Designing a minibinder against EsxD

A lone tryptophan, set in a loop between long helices, marks one end of the binding site on EsxD, a type VII secretion protein from Mycobacteriaceae. The binder is a 77-residue protein that lays two helices along this surface. Every structure here is predicted, and every statement about binding is inferred from those predictions, with nothing measured.

Target sequence: MALLQVTPEMMRSTAQKIETALEHATVIANQYLANHEAMGAAWQGDGYMSSTNTAGKVQHGLVQATTYGNHLKDGLIKAAMMMEQHEMDASHSFSSFGAVST

Starting binder: MSEEIRKKIISLAEKFANKLNEIASAPGNLSNIIEANLGGFSEEIYELIMSREEEFVKDFEEYIEIIKELLKILRSL

A model of the two together, with the target as the first chain:
Amino acid sequence: MALLQVTPEMMRSTAQKIETALEHATVIANQYLANHEAMGAAWQGDGYMSSTNTAGKVQHGLVQATTYGNHLKDGLIKAAMMMEQHEMDASHSFSSFGAVST
Amino acid sequence: MSEEIRKKIISLAEKFANKLNEIASAPGNLSNIIEANLGGFSEEIYELIMSREEEFVKDFEEYIEIIKELLKILRSL
């Protein structure tokens, strides 16, 4: 029943999870599209052209994941920075007028 | 930002990361199927590839809607 507080470290750790997942998805997308291109060298015809249209949709979906995932990662990092600034501001107030902000 | 909102953001972001890893496996499986069959594709293998491509597109569109909701929460901070 302990309430876990969210920390800047948790925000950054979650942003790292997003970054890792995006890197994984990007590698997989590139492997898939390269192998799909190789398929075209071995297999020509209407079936390949139809599959190429759908592979474009797969690529688009992974590009969208990268775009939205990077926004999420950046948002989490900004949230961590805002929390760290708040902690720094609170510490500065306790230190009185003699402290120099870095 | 309230602690409840922070916890919701973390929970949804981690869920998205886990889901992204899971849905990335579908193109990985497709890549393996294609690579294994570069010596000769049957019509059944081609139909499998196309069916799996369509399934991924549908699943991914659904997951994008989840992340859009999360981004709205982050913007309200």
């Amino acid at each position: 029943m302990a309430l876990l507080q969210v920390t800047p470290e948790m925000m950054r750790s979650t942003a790292q999870k997003i970054e890792t997942a995006l890197e994984h998805a990007t590698v997989i997308a590139n492997q898939y599209l390269a192998n799909h291109e190789a398929m075209g060298a071995a297999w020509q015809g209407d079936g390949y052209m139809s599959s190429t249209n759908t592979a474009g949709k797969v690529q688009h979906g992974l590009v969208q994941a990268t775009t939205y995932g990077n926004h999420l990662k950046d948002g989490l990092i900004k949230a961590a920075m805002m929390m760290e600034q708040h902690e720094m501001d609170a510490s500065h107030s306790f230190s009185s007028f003699g402290a120099v902000s870095t | 930002m309230s602690e409840e909102i922070r916890k919701k953001i973390i929970s949804l972001a981690e869920k998205f990361a886990n889901k992204l890893n899971e849905i990335a496996s579908a193109p990985g499986n497709l890549s393996n199927i294609i690579e294994a069959n570069l010596g000769g594709f049957s019509e059944e293998i081609y139909e499998l590839i196309m069916s799996r491509e369509e399934e991924f597109v549908k699943d991914f569109e659904e997951y994008i809607e989840i992340i859009k909701e999360l981004l709205k929460i982050l913007r309200s901070l």

Each step makes one or more swaps in the parent sequence, meaning the best binder so far.

What does Y46K+I67G do in the binder's second helix? It makes binding more likely, by the model. K46 rests against target W43, as the tyrosine did, while G67 gives up most of the isoleucine's contact with target Y68. The binder also picks up contacts with target M10, M11 and M83. Neither swap can be credited alone, and both enter the parent sequence.

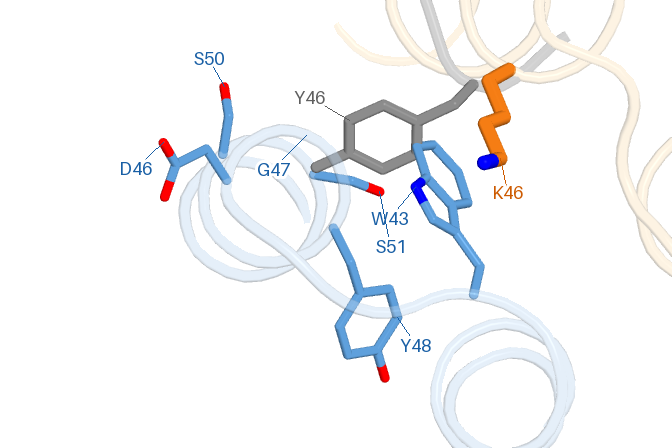
Y46K near target W43 and G47, with the old side chain gray, the new one orange and target residues blue. The close-ups each come from a single predicted structure, whose polar contacts are dashed; some don't hold up in repeat predictions, and the text doesn't count them.

How does K46M+I49F+E54T+R75T fare? It is far less likely to bind, and the model cannot place it reliably. In the parent sequence, K46 and I49 meet target W43, I49 also meets target M39, and E54 hydrogen-bonds to target T54. Phenylalanine may crowd this patch, but there is no dependable structure to confirm it. The swaps are dropped.

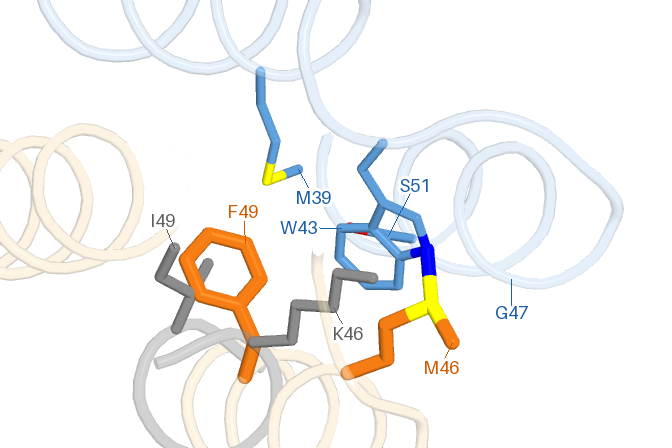
I49F and K46M beside target M39 and W43.

What follows from E53Q alone? The model finds binding less likely, so E53 stays. In the second helix, glutamine still hydrogen-bonds to target Y32 and S51, although binder M50 loses contact with target G47. Since the two side chains are nearly the same shape, the charged carboxylate may be the better partner for these hydroxyl groups.

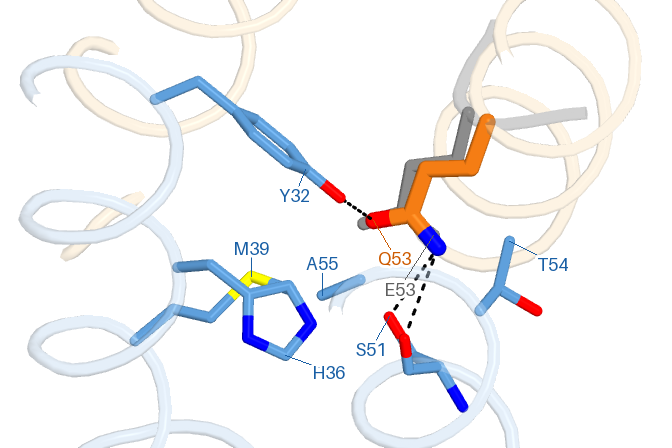
E53Q among target Y32, H36, S51 and T54.

What about E35D+L38A+V57I+F60L? This variant is much less likely to bind, by the model, and is set aside. The binder adopts a different pose: positions 57 and 60 leave target K57, G61 and A65 for I18, A21 and L22 on the other target helix. The shortened residues at 35 and 38 lose target N35 and A38. With so much moving, no single swap can be blamed.

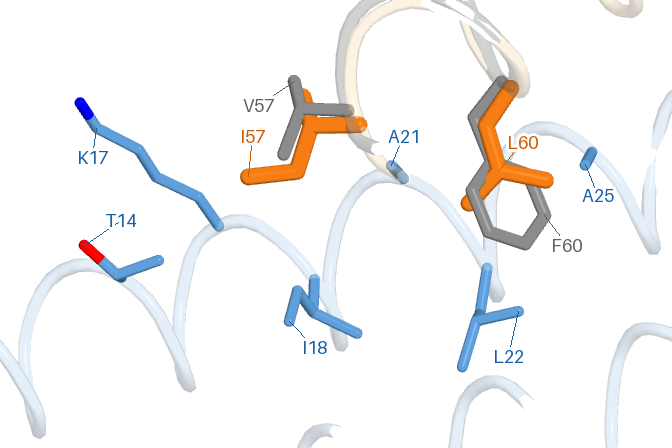
F60L and V57I near target I18, A21 and L22, with the old binder laid onto the new pose.

How does the first helix take A13Q+E14V? Predicted binding becomes far less likely, with no trustworthy pose, and the parent sequence stands. Binder A13 normally sits against target T14 and L76, where glutamine may not fit. Valine also cannot make the salt bridge that binder E14 forms with target K17.

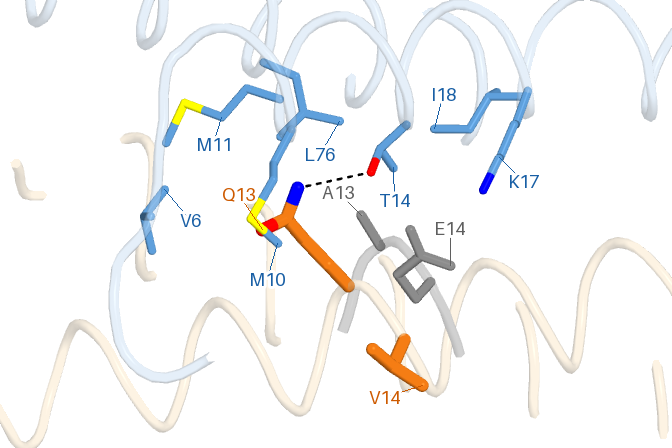
A13Q and E14V facing target T14, K17 and L76.

Where does K46L+I64Y lead? To a design the model rates less likely to bind, so neither swap is kept. Y64 meets target Q64 and Y68 just as isoleucine did, but L46 no longer holds against target W43, and binder E35 loses target N35. A branched leucine may lack the reach of lysine toward the tryptophan ring.

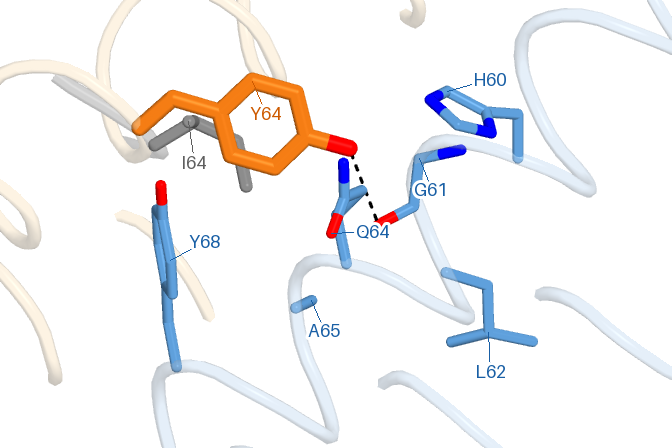
I64Y next to target Q64 and Y68.

What happens with L38I+K46M? The model judges binding far less likely and settles on no reliable complex, so the pair is discarded. In the parent sequence, loop residue L38 touches target A38 and K46 touches target W43. Both variants carrying M46 have lacked a reliable pose, which casts suspicion on it, though branching near the backbone at 38 could also disturb the loop.

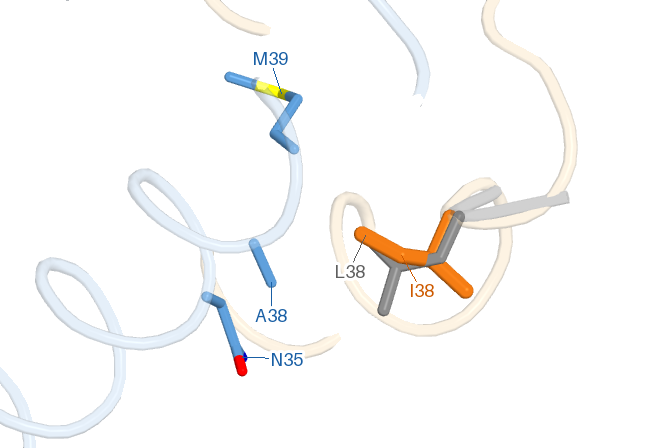
L38I beside target N35, A38 and M39.

How does M1Y+I10F+E35D+F56Y compare? It is much less likely to bind, by the model, and is not carried forward. F10 keeps target V6 and M10 but loses M11, as does binder R6, and the shorter D35 loses its hydrogen bond to target N35. Y56 adds contacts with target A29 and Y32, which evidently do not make up for the rest.

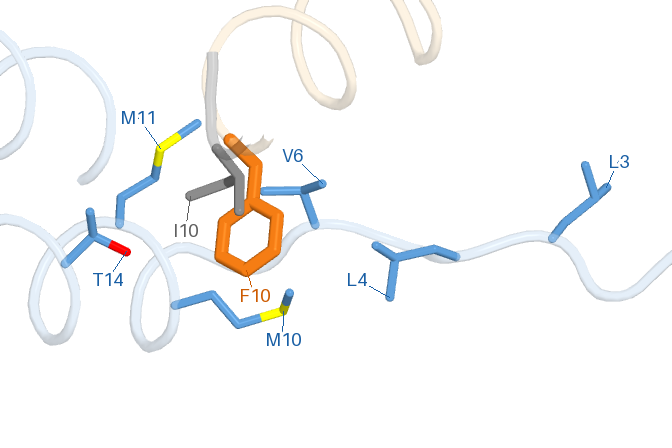
I10F among target V6, M10 and M11.

What comes of L20A+P27M+F56M+L77A? Binding is far more likely, by the model, and all four swaps join the parent sequence. P27 had no stable contact, whereas M27 reaches target A25 and A29, and removing a proline may also steady the first helix. M56 keeps target V58 and adds Y32, while binder E53 gains a hydrogen bond to target H36. The alanines shed contacts, A20 with target L22 and A25, and A77 with target M82.

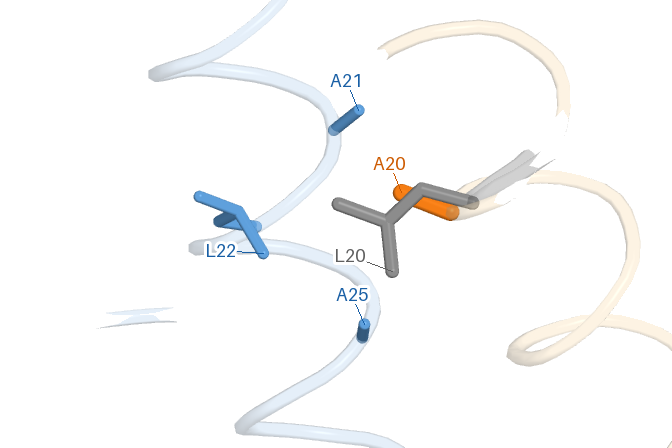
L20A opposite target A21, L22 and A25.

What if A20L restores the leucine? The predicted chance of binding is about the same, and A20 remains. Leucine regains target L22 and A25, while binder Y63 loses target L22. Trimming position 20 therefore seems not to explain the previous step's gain.

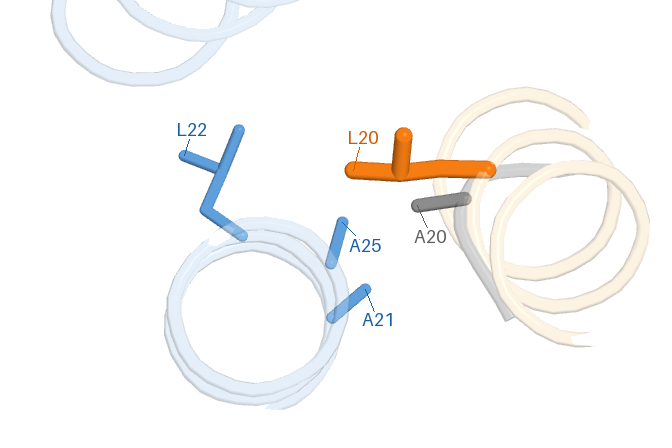
A20L opposite target A21, L22 and A25.

What is the effect of R6L+A17G+L70P+L74H? By the model, the design is less likely to bind, so the parent sequence holds. L6 loses target M83, G17 loses target K17 and I18, and H74 lets go of target L72, G75 and L76, a nonpolar patch suited to leucine. P70 still touches target L72, but proline and glycine both tend to destabilize helices.

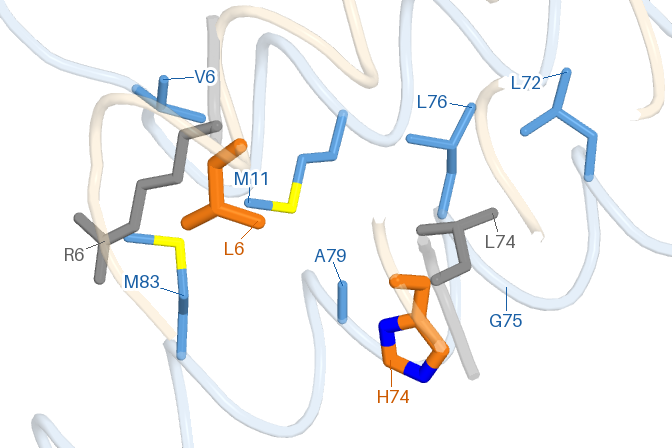
R6L and L74H with target V6, M11, L72, L76 and M83.

How does R6P+I34V+F60R+R75K turn out? The model makes it far less likely to bind, and it is dropped. Binder F60 covers target V58, G61, L62 and A65. Arginine keeps only G61 of these and hydrogen-bonds to the backbone of target K57, probably a poor trade on a nonpolar surface. P6 also loses target M11 and M83, and the smaller V34 loses target Y32.

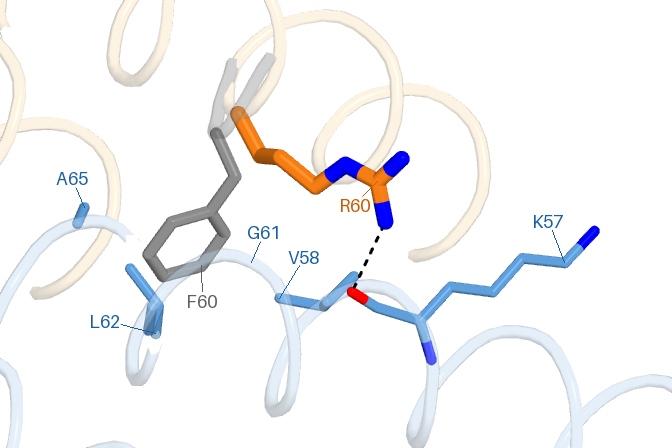
F60R over target K57, V58, G61 and L62.

Does M56F change the picture? Hardly: modelled binding is about as likely as before, and M56 is retained. Phenylalanine keeps target V58 but loses Y32, and binder E53 loses its bond to target H36. Those contacts appear dispensable. With both reversions neutral, P27M is the likeliest source of the earlier large gain, although it is never tested alone.

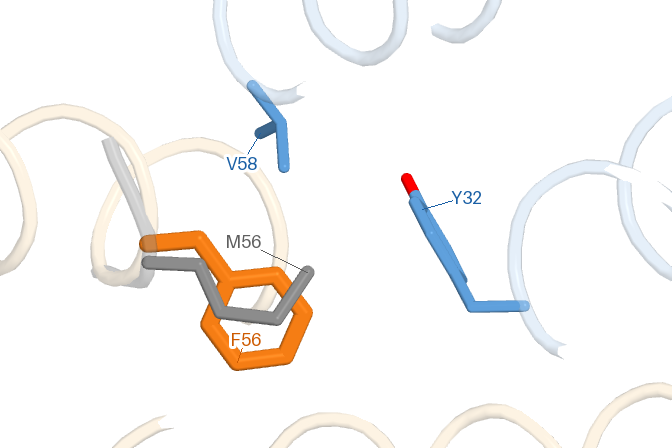
M56F beside target Y32 and V58.

What does M27F+F60M bring? A lower likelihood of binding, by the model, so both swaps are left behind. F27 trades target A25 for I28, Y32 and V58 while keeping A29, and binder M56 loses target Y32. M60 touches only target G61, and the salt bridge from binder E14 to target K17 disappears. Either crowding at 27 or thinner coverage at 60 could be responsible.

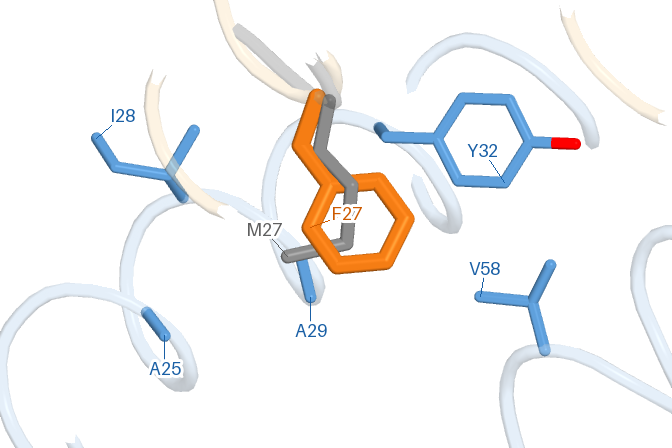
M27F among target A25, I28, A29, Y32 and V58.

And Y63L, in the second helix? The design is more likely to bind, by the model, and becomes the parent sequence. Leucine keeps target A65 and gives up target L22, which binder F16 now reaches. Binder I10 also gains target T14. A smaller, wholly nonpolar side chain may let the neighboring helix settle against the target.

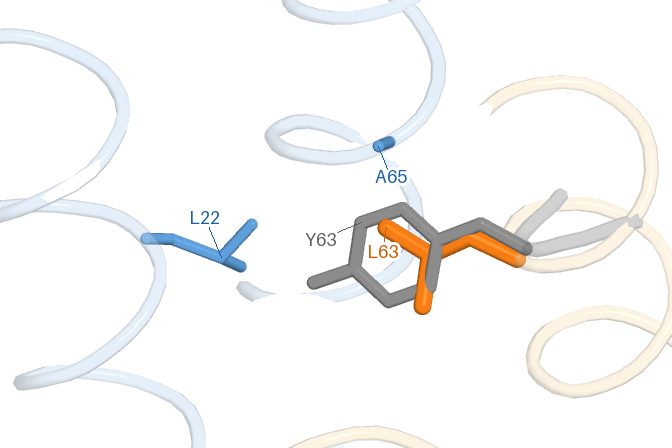
Y63L near target L22 and A65.

What does F60L do by itself? It leaves the modelled likelihood of binding about level, so F60 stays. Leucine still covers target V58, G61 and L62, losing only A65. This suggests that F60L alone did not cause the changed pose in the earlier step that included it, though the parent sequence differed then.

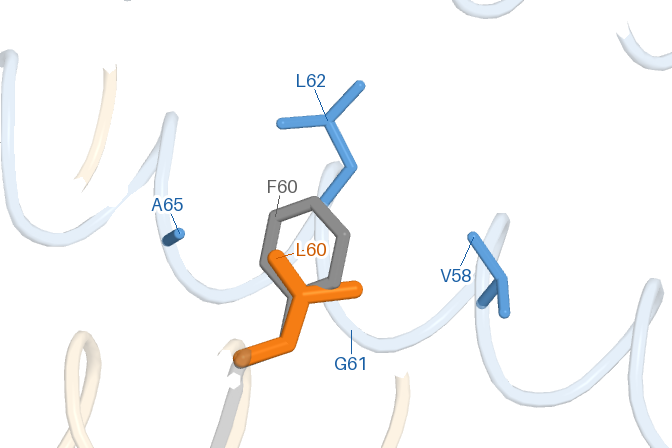
F60L over target V58, G61, L62 and A65.

How does the binder respond to E3R+S31V+I49K+L70K? It becomes far less likely to bind, by the model, and the swaps are rejected. R3 loses the hydrogen bond to the backbone of target V6, and V31 loses the bonds to target N35. K49 leaves target W43 and bonds to H36 and S51, while K70 stays on target L72 and bonds to the backbone of H71. The new bonds may not repay the cost of placing charges at nonpolar sites.

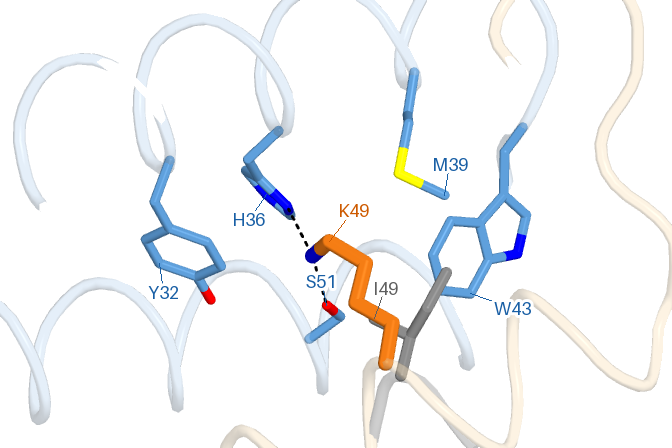
I49K among target H36, M39, W43 and S51.

The best design overall carries L20A+P27M+Y46K+F56M+Y63L+I67G+L77A and is far more likely to bind than the start, by the model, with a confidently predicted interface.

Its sequence: MSEEIRKKIISLAEKFANKANEIASAMGNLSNIIEANLGGFSEEIKELIMSREEEMVKDFEELIEIGKELLKILRSA

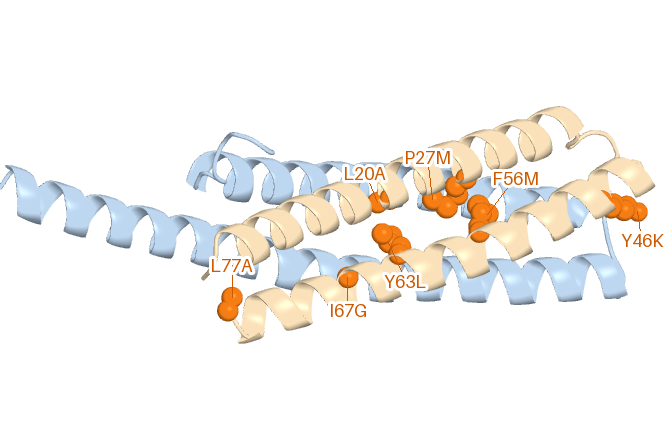
The whole final complex, with the target pale blue, the binder pale orange and side chains that differ from the start as orange spheres.

The predictions favor a long nonpolar face against EsxD. On the binder's first helix, I10 meets target V6, M10 and M11, F16 meets target I18 and L22, and a flexible methionine at 27 spans target A25 to Y32. On the second, phenylalanine or leucine at 60 covers the surface around target G61, leucine is preferred to tyrosine at 63, and L70, L71 and L74 surround target L72. Binder position 20 accepts alanine or leucine, and 56 accepts methionine or phenylalanine.

Among polar residues, the clearest preference is for glutamate over glutamine at binder position 53, facing target Y32 and S51. The favored designs also keep binder E14 against target K17, binder S31 against target N35, and binder K46 and I49 against target W43, though that evidence comes from combined swaps. With the same caution, the predictions argue against new prolines in the helices, extra bulk at binder positions 10 and 13, methionine or leucine at 46, and positive charges at 49, 60 and 70.